Scientist: The target is a DUF1573 domain-containing protein from Cytophagales: MMLFVVAAFAQQQKDAAVNGPQITFEETEFNFGDIKQGEKVEHIFAFKNTGTAPLVLSNVLTTCGCTASEWPKEPLAPGKTAQIKVTFNSAGKMGVQNKVVTIVSNAVNAQEQVKMVGNIVPNNAAGR

The starting design is an 86-residue minibinder: MSRRERRRERRRIRRQLRRQARRIVRLYYEDYEDEEEAQRELLEAYLALERYFERYGAGGRFYRAFRYNQADDPDAFRDFIRRELR

Predicted starting complex, target first:
Amino acid sequence: MMLFVVAAFAQQQKDAAVNGPQITFEETEFNFGDIKQGEKVEHIFAFKNTGTAPLVLSNVLTTCGCTASEWPKEPLAPGKTAQIKVTFNSAGKMGVQNKVVTIVSNAVNAQEQVKMVGNIVPNNAAGR
Amino acid sequence: MSRRERRRERRRIRRQLRRQARRIVRLYYEDYEDEEEAQRELLEAYLALERYFERYGAGGRFYRAFRYNQADDPDAFRDFIRRELR
Repeated sequence: MMLFVVAAFAQQQKDAAVNGPQITFEETEFNFGDIKQGEKVEHIFAFKNTGTAPLVLSNVLTTCGCTASEWPKEPLAPGKTAQIKVTFNSAGKMGVQNKVVTIVSNAVNAQEQVKMVGNIVPNNAAGR
Repeated sequence: MSRRERRRERRRIRRQLRRQARRIVRLYYEDYEDEEEAQRELLEAYLALERYFERYGAGGRFYRAFRYNQADDPDAFRDFIRRELR
């Protein structure tokens, strides 16, 4: 029986679910592959309140053109799920990208992060 | 606390918060090599401003100003900070 892949998940949940609100993402990294400069990428990061009290998000921070266009403003009850939509605009950027998004909340793990990674290639229309 | 001490305290806080606002703008418009360090600095600056604006009843307005400035308009964010720290 091979269980190596699942063990890291189980350990993370054990440590985080003692008491209070807890935010747990289904995925913490999305690879958008190769895109042409100027293209936009949208991705939805689904998360669950795996804690014991209502979860309230206060902001979603990024150091780039990634923006959260919508997150639940209402408290999220224990066991319920919600989504954050992140948009990345590749205009003016080139090459390998690693964009980090920080979710600010009242959770015990208040500074969870998700990432968008990928590569921006030249737009052939701008070629000589 | 004396009137003089309150004035000095307010000036100190305002200088610190303006420094944090300038840091946020740099993180949006200047190149950076260490994404993790950039995110730590952004979070620290955000939390300092958030605590201030929650205390003074401007938290919702701060969130909207910060969100608009995430990609496109550093001058609007600076103008909001100047108004709210008066």

Where do they meet?

Colleague: The binder's second and third helices lie against target strands bearing Asn59, Leu61, Val100 and Thr102, and a loop bearing Thr63. All structures and binding effects here come from computation, not measurement. Each round is compared with the template, the best design so far.

Scientist: Substitutions are always on the binder, and first come Glu35Tyr, Gln39Phe, Tyr46Trp and Ala71Thr. Glu35 and Gln39 hydrogen-bond to the backbone of target Val100, and Tyr46 to target Asn59. Ala71 has no steady contact. What happens?

Colleague: The set is predicted to impair binding severely, leaving no reliable pose. Bulky rings probably cannot reproduce those polar contacts.

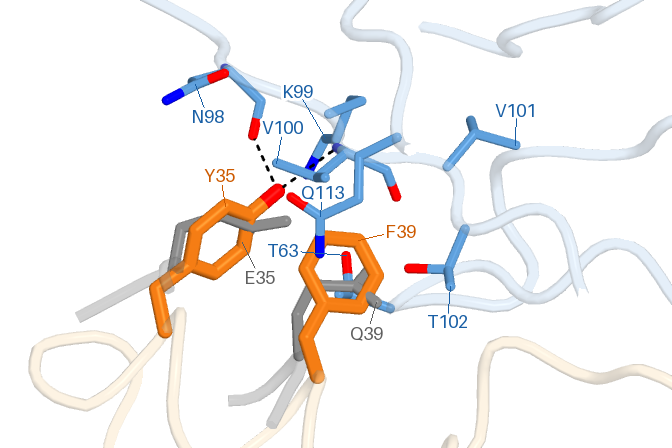
Gln39Phe and Glu35Tyr near target Thr63, Val100 and Thr102, with old side chains gray, new ones orange and target residues blue. These views use one predicted model apiece and draw its polar contacts as dashes; only those that persist from model to model count as bonds in the text.

Scientist: What about Leu27His, Tyr28Lys, Gln39Arg and Gln70His? Leu27 and Tyr28 graze target Thr63, Gln39 also bonds to target Thr102, and Gln70 to the backbone of target Val60.

Colleague: They are expected to hurt badly, and the pose is uncertain. A glutamine amide both donates and accepts hydrogen bonds, which may suit exposed strand backbone better than these replacements.

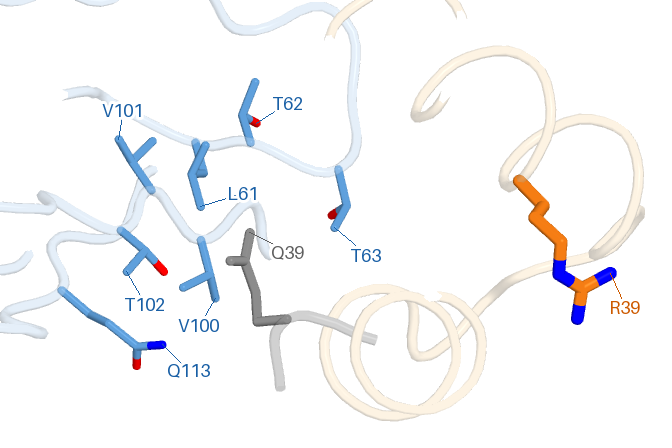
Gln39Arg, overlaid on the template's pose, near target Leu61, Val100 and Thr102.

Scientist: Next are Gln39Tyr, Leu43Tyr, Tyr63Trp and Arg67Tyr. Besides Gln39's bonds, Leu43 rests against target Gln111, Tyr63 brushes target Ser58 and Asn59, and Arg67 lies near target Lys73.

Colleague: These are expected to reduce affinity sharply. No dependable pose emerges, so crowding by the rings and loss of Gln39's amide are only guesses.

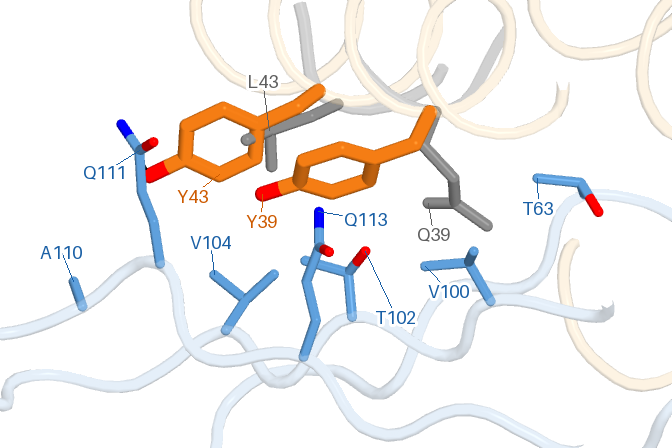
Gln39Tyr and Leu43Tyr near target Val100, Thr102 and Gln111.

Scientist: And Ile13Leu, Leu27Ile, Arg67Ala and Arg82Glu? Leu27 skims target Thr63, Arg67 shares the positive charge of nearby target Lys73, and the others lack steady contacts.

Colleague: This round is predicted to improve binding and becomes the template. None of the new residues touches the target steadily, and binder Tyr46 loses contact with target Val104. Relief of charge repulsion is plausible, but Arg67Ala is not isolated.

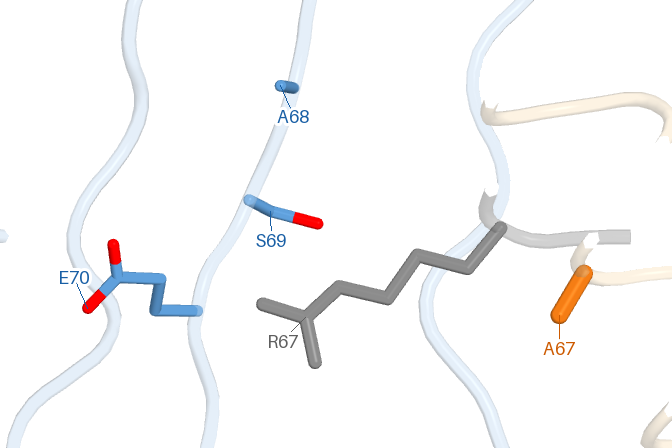
Arg67Ala near target Ala68, Ser69 and Glu70.

Scientist: What does Tyr68Lys do alone? Tyr68 has no steady target contact.

Colleague: It is expected to enhance affinity and joins the template. Lys68 makes no steady contact either, yet binder Glu36 gains a salt bridge to target Lys115, binder Tyr46 regains target Val104, and binder Phe66 meets target Asn59. The effect seems indirect, perhaps a shift in how the helices sit.

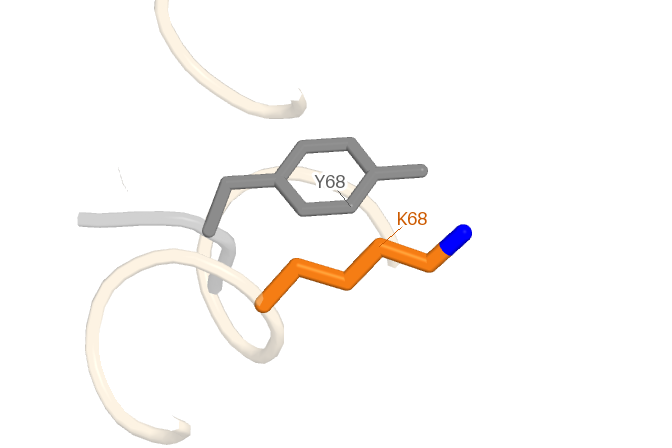
Tyr68Lys, with no target residue close enough to draw.

Scientist: Now take Glu30Asp, Glu36Lys, Tyr46Phe and Glu50Asp. Glu30 grazes target Cys64, Glu36 pairs with target Lys115, and Tyr46 and Glu50 hydrogen-bond to target Asn59 and Ser58, respectively.

Colleague: Together they are expected to hurt greatly. Phe46 still lies against target Asn59, Leu61 and Val104, but has no hydroxyl for the hydrogen bond. The other three lose contact, Lys36 probably because it cannot pair with another lysine.

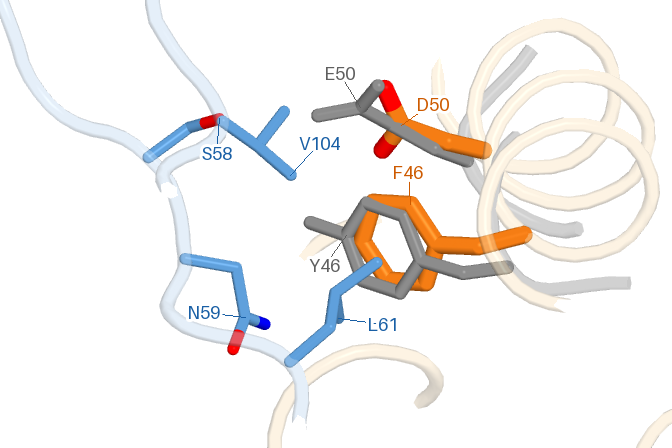
Tyr46Phe and Glu50Asp near target Ser58, Asn59, Leu61 and Val104.

Scientist: How about Glu35Phe, Glu36Ala, Leu47Tyr and Gln70Asn? In this template Glu35 and Glu36 pair with target Lys99 and Lys115, Leu47 brushes target Val104, and Gln70 bonds to the backbone of target Thr62.

Colleague: A large loss of affinity is predicted, without a trustworthy pose. Both acids facing those lysines are gone, and asparagine may be too short to reach the backbone.

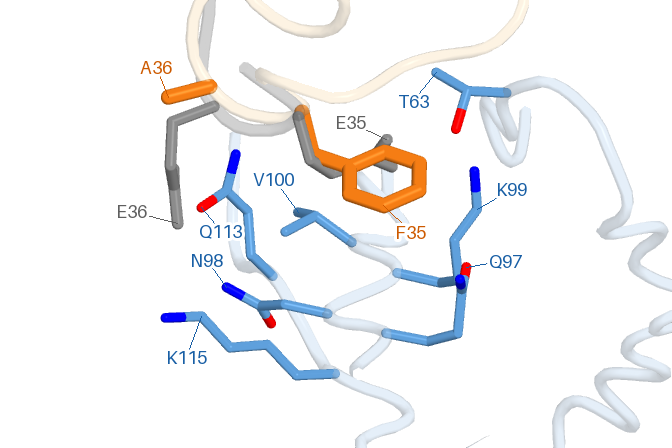
Glu35Phe and Glu36Ala, overlaid on the template's pose, near target Lys99, Val100 and Lys115.

Scientist: Then come Glu36Lys, Leu42Asn, Phe66Met and Gln70Met. Leu42 and Phe66 cover target Leu61, while Glu36 holds target Lys115 and Gln70 the backbone of target Thr62.

Colleague: That combination is predicted to impair binding heavily. Asn42 keeps touching target Leu61 and bonds to the backbone of target Thr62. However, Met66 leaves that leucine, Met70 and Lys36 lose their predecessors' bonds, and binder Tyr46 switches its bond from target Asn59 to Ser58. The new bonds apparently cannot offset the losses.

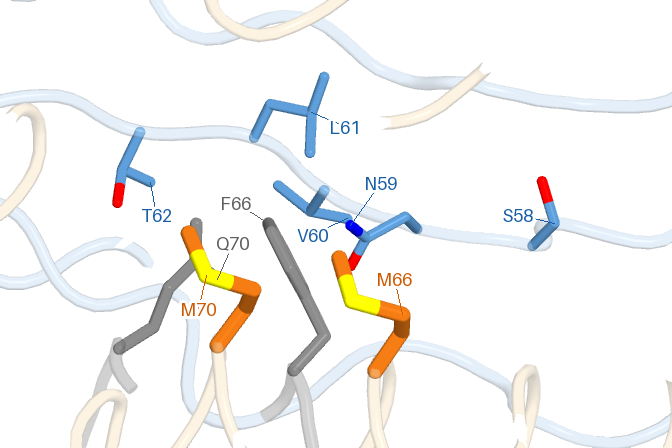
Gln70Met and Phe66Met near target Asn59, Leu61 and Thr62.

Scientist: What of Glu35Lys, Tyr46His, Glu50Arg and Gln70Arg? The old residues bond to target Lys99, Asn59, Ser58 and Thr62, in that order.

Colleague: They are expected to reduce affinity steeply, and the binder's placement is unclear. Added positive charge probably suits this lysine-bearing site poorly.

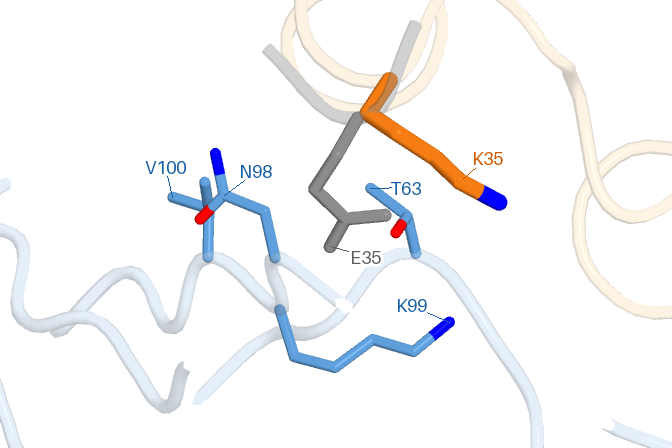
Glu35Lys near target Thr63, Lys99 and Val100.

Scientist: Consider Ala38Glu, Gln39Leu, Tyr46Phe and Phe66Trp. Ala38 skims target Thr63, Gln39 bonds to target Val100 and Thr102, and Tyr46 and Phe66 both contact target Asn59 and Leu61.

Colleague: This group is expected to hurt considerably, with no convincing pose. Leucine is close to glutamine in size but has no hydrogen-bonding side chain, suggesting that shape is not enough at 39, though the other substitutions cloud this.

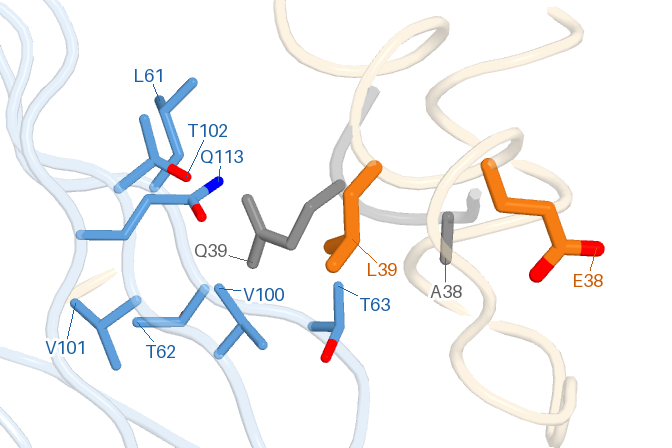
Gln39Leu and Ala38Glu, overlaid on the template's pose, near target Thr63, Val100 and Thr102.

Scientist: And Ile27Trp, Tyr28Leu, Glu36Arg and Gln70Phe? Ile27 and Tyr28 now rest against target Thr63, Glu36 pairs with target Lys115, and Gln70 bonds to target Thr62.

Colleague: Binding is predicted to be much impaired, and the pose is unresolved. Reversing the charge at 36 and removing the amide at 70 are plausible causes.

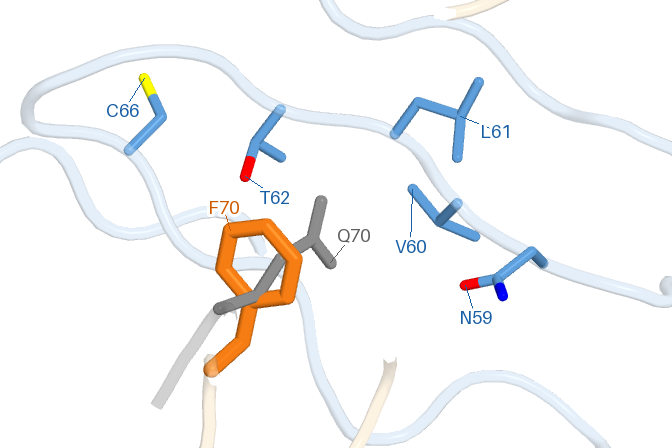
Gln70Phe, overlaid on the template's pose, near target Val60, Leu61 and Thr62.

Scientist: Next are Glu30Gln, Glu35Phe, Glu36Ser and Tyr46Thr. The glutamates meet target Cys64, Lys99 and Lys115, respectively, and Tyr46 spans target Asn59, Leu61 and Val104.

Colleague: They are expected to reduce affinity greatly, with no credible pose. The salt-bridging acids disappear, and threonine probably lacks tyrosine's reach.

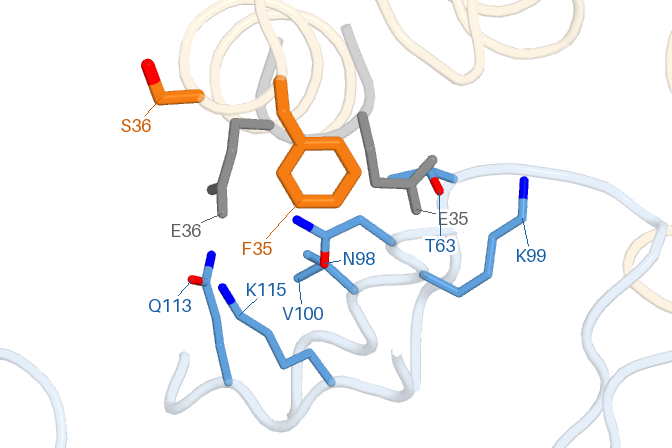
Glu35Phe and Glu36Ser near target Lys99, Val100 and Lys115.

Scientist: What about Tyr28Leu, Glu35Gly, Asp75Glu and Ile81Val? Tyr28 lies against target Thr62 and Thr63. Glu35 bonds to target Thr63, Lys99 and Val100. The others have no steady contact.

Colleague: This set is predicted to improve binding greatly and becomes the template. Leu28 and Gly35 only brush the target, and Glu75 and Val81 still lack steady contacts. But binder Asp31 now pairs with target Lys99 and touches target Lys93, while binder Glu36 bonds to target Asn98. Glycine may make room for these neighbours, although no substitution can take sole credit.

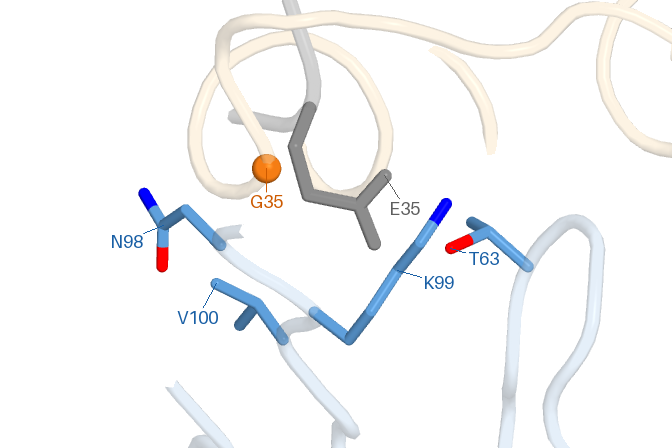
Glu35Gly near target Thr63, Asn98, Lys99 and Val100.

Scientist: Now take Asp31Glu, Glu33Asn, Gly35Glu and Tyr46Phe. Asp31 pairs with target Lys93 and Lys99, Glu33 and Gly35 graze target Asn98, and Tyr46 bonds to target Asn59.

Colleague: These are expected to hurt badly. Glu35 recovers its hydrogen bonds, but Glu31 forms neither salt bridge, Asn33 loses contact and Phe46 drops the bond to target Asn59. Binder Glu36 also lets go of target Asn98, Val100 and Lys115. The acids' exact placement seems to matter.

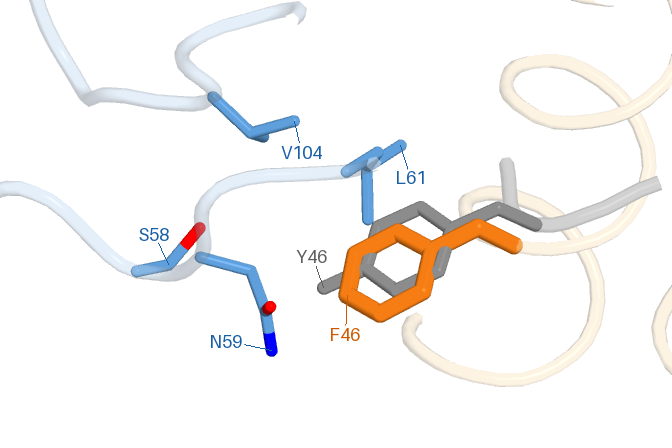
Tyr46Phe near target Asn59, Leu61 and Val104.

Scientist: How about Leu28Tyr, Glu50Arg, Gln70Glu and Asp73Ile? Leu28 brushes target Thr62, Glu50 skims target Ser58, Gln70 bonds to target Val60 and Thr62, and Asp73 has no steady contact.

Colleague: They are predicted to impair binding severely, leaving the pose in doubt. Glutamate has glutamine's shape but, when charged, cannot donate a hydrogen bond to backbone carbonyls, which may matter at 70.

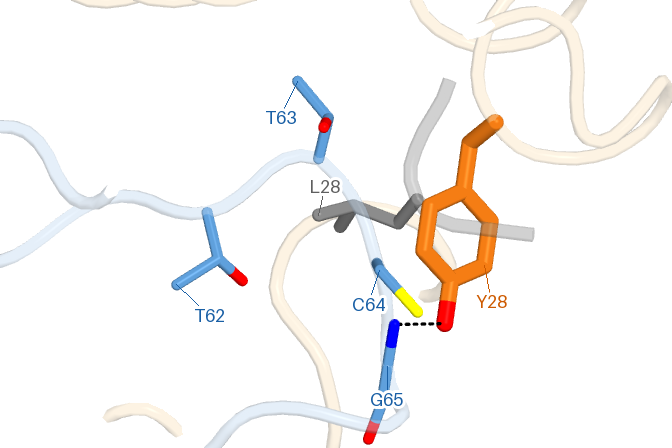
Leu28Tyr near target Thr62, Thr63 and Cys64.

Scientist: And Gln16Glu, Gly35Glu, Ala67Gln and Pro74Ala? Gly35 grazes target Asn98 and Val100, Ala67 grazes target Asn59, and the others lack steady contacts.

Colleague: The round is expected to reduce affinity sharply. Gln67 reaches target Trp71, and Glu35 reclaims target Thr63, Lys99 and Val100. Meanwhile binder Asp31 loses target Lys99, and binder Glu36 loses target Asn98 and Val100. Glu35 appears to compete with its neighbours despite its own good contacts, though it never changes alone.

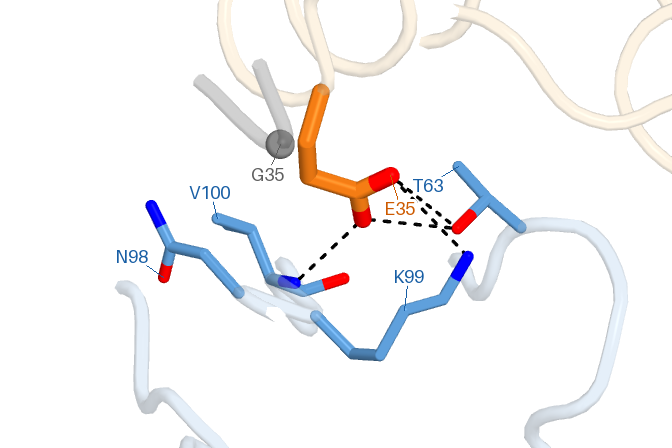
Gly35Glu near target Thr63, Asn98, Lys99 and Val100.

Scientist: Which design is best overall?

Colleague: The template from the thirteenth round, predicted to bind far better than the start, with a confidently modelled interface. It carries Ile13Leu, Leu27Ile, Tyr28Leu, Glu35Gly, Arg67Ala, Tyr68Lys, Asp75Glu, Ile81Val and Arg82Glu: MSRRERRRERRRLRRQLRRQARRIVRILYEDYEDGEEAQRELLEAYLALERYFERYGAGGRFYRAFAKNQADDPEAFRDFVERELR

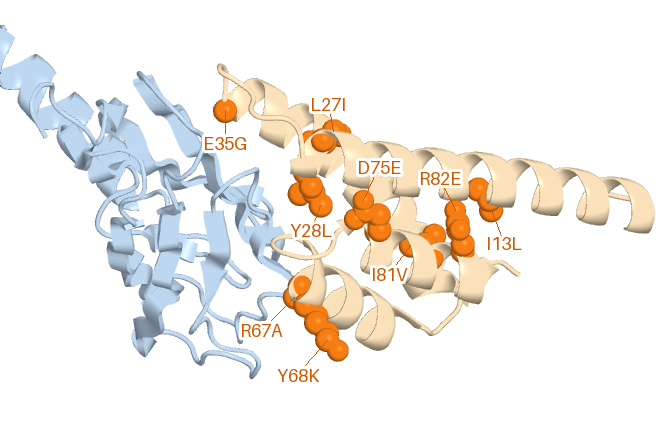
The whole final complex, with the target pale blue, the binder pale orange and side chains that differ from the start as orange spheres.

Scientist: So what does this target want from a binder?

Colleague: The predictions favor glutamines at binder positions 39 and 70, bonding to the target's backbone at Leu61 and Val100, and at Val60 and Thr62. They favor hydrophobic cover for target Leu61 from binder Leu42, Leu43, Phe66 and Tyr46, with that tyrosine's hydroxyl reaching target Asn59. Binder Asp31 supplies negative charge for target Lys93 and Lys99, and binder Glu36 for target Lys115, with glycine at 35 apparently leaving them room. Away from direct contact, lysine is favored over tyrosine at 68.

They disfavor replacing either glutamine, removing Tyr46's hydroxyl, putting bulk at 35, or facing the target's lysines with positive charge. Most of these preferences are inferred from grouped substitutions, so each is less certain alone.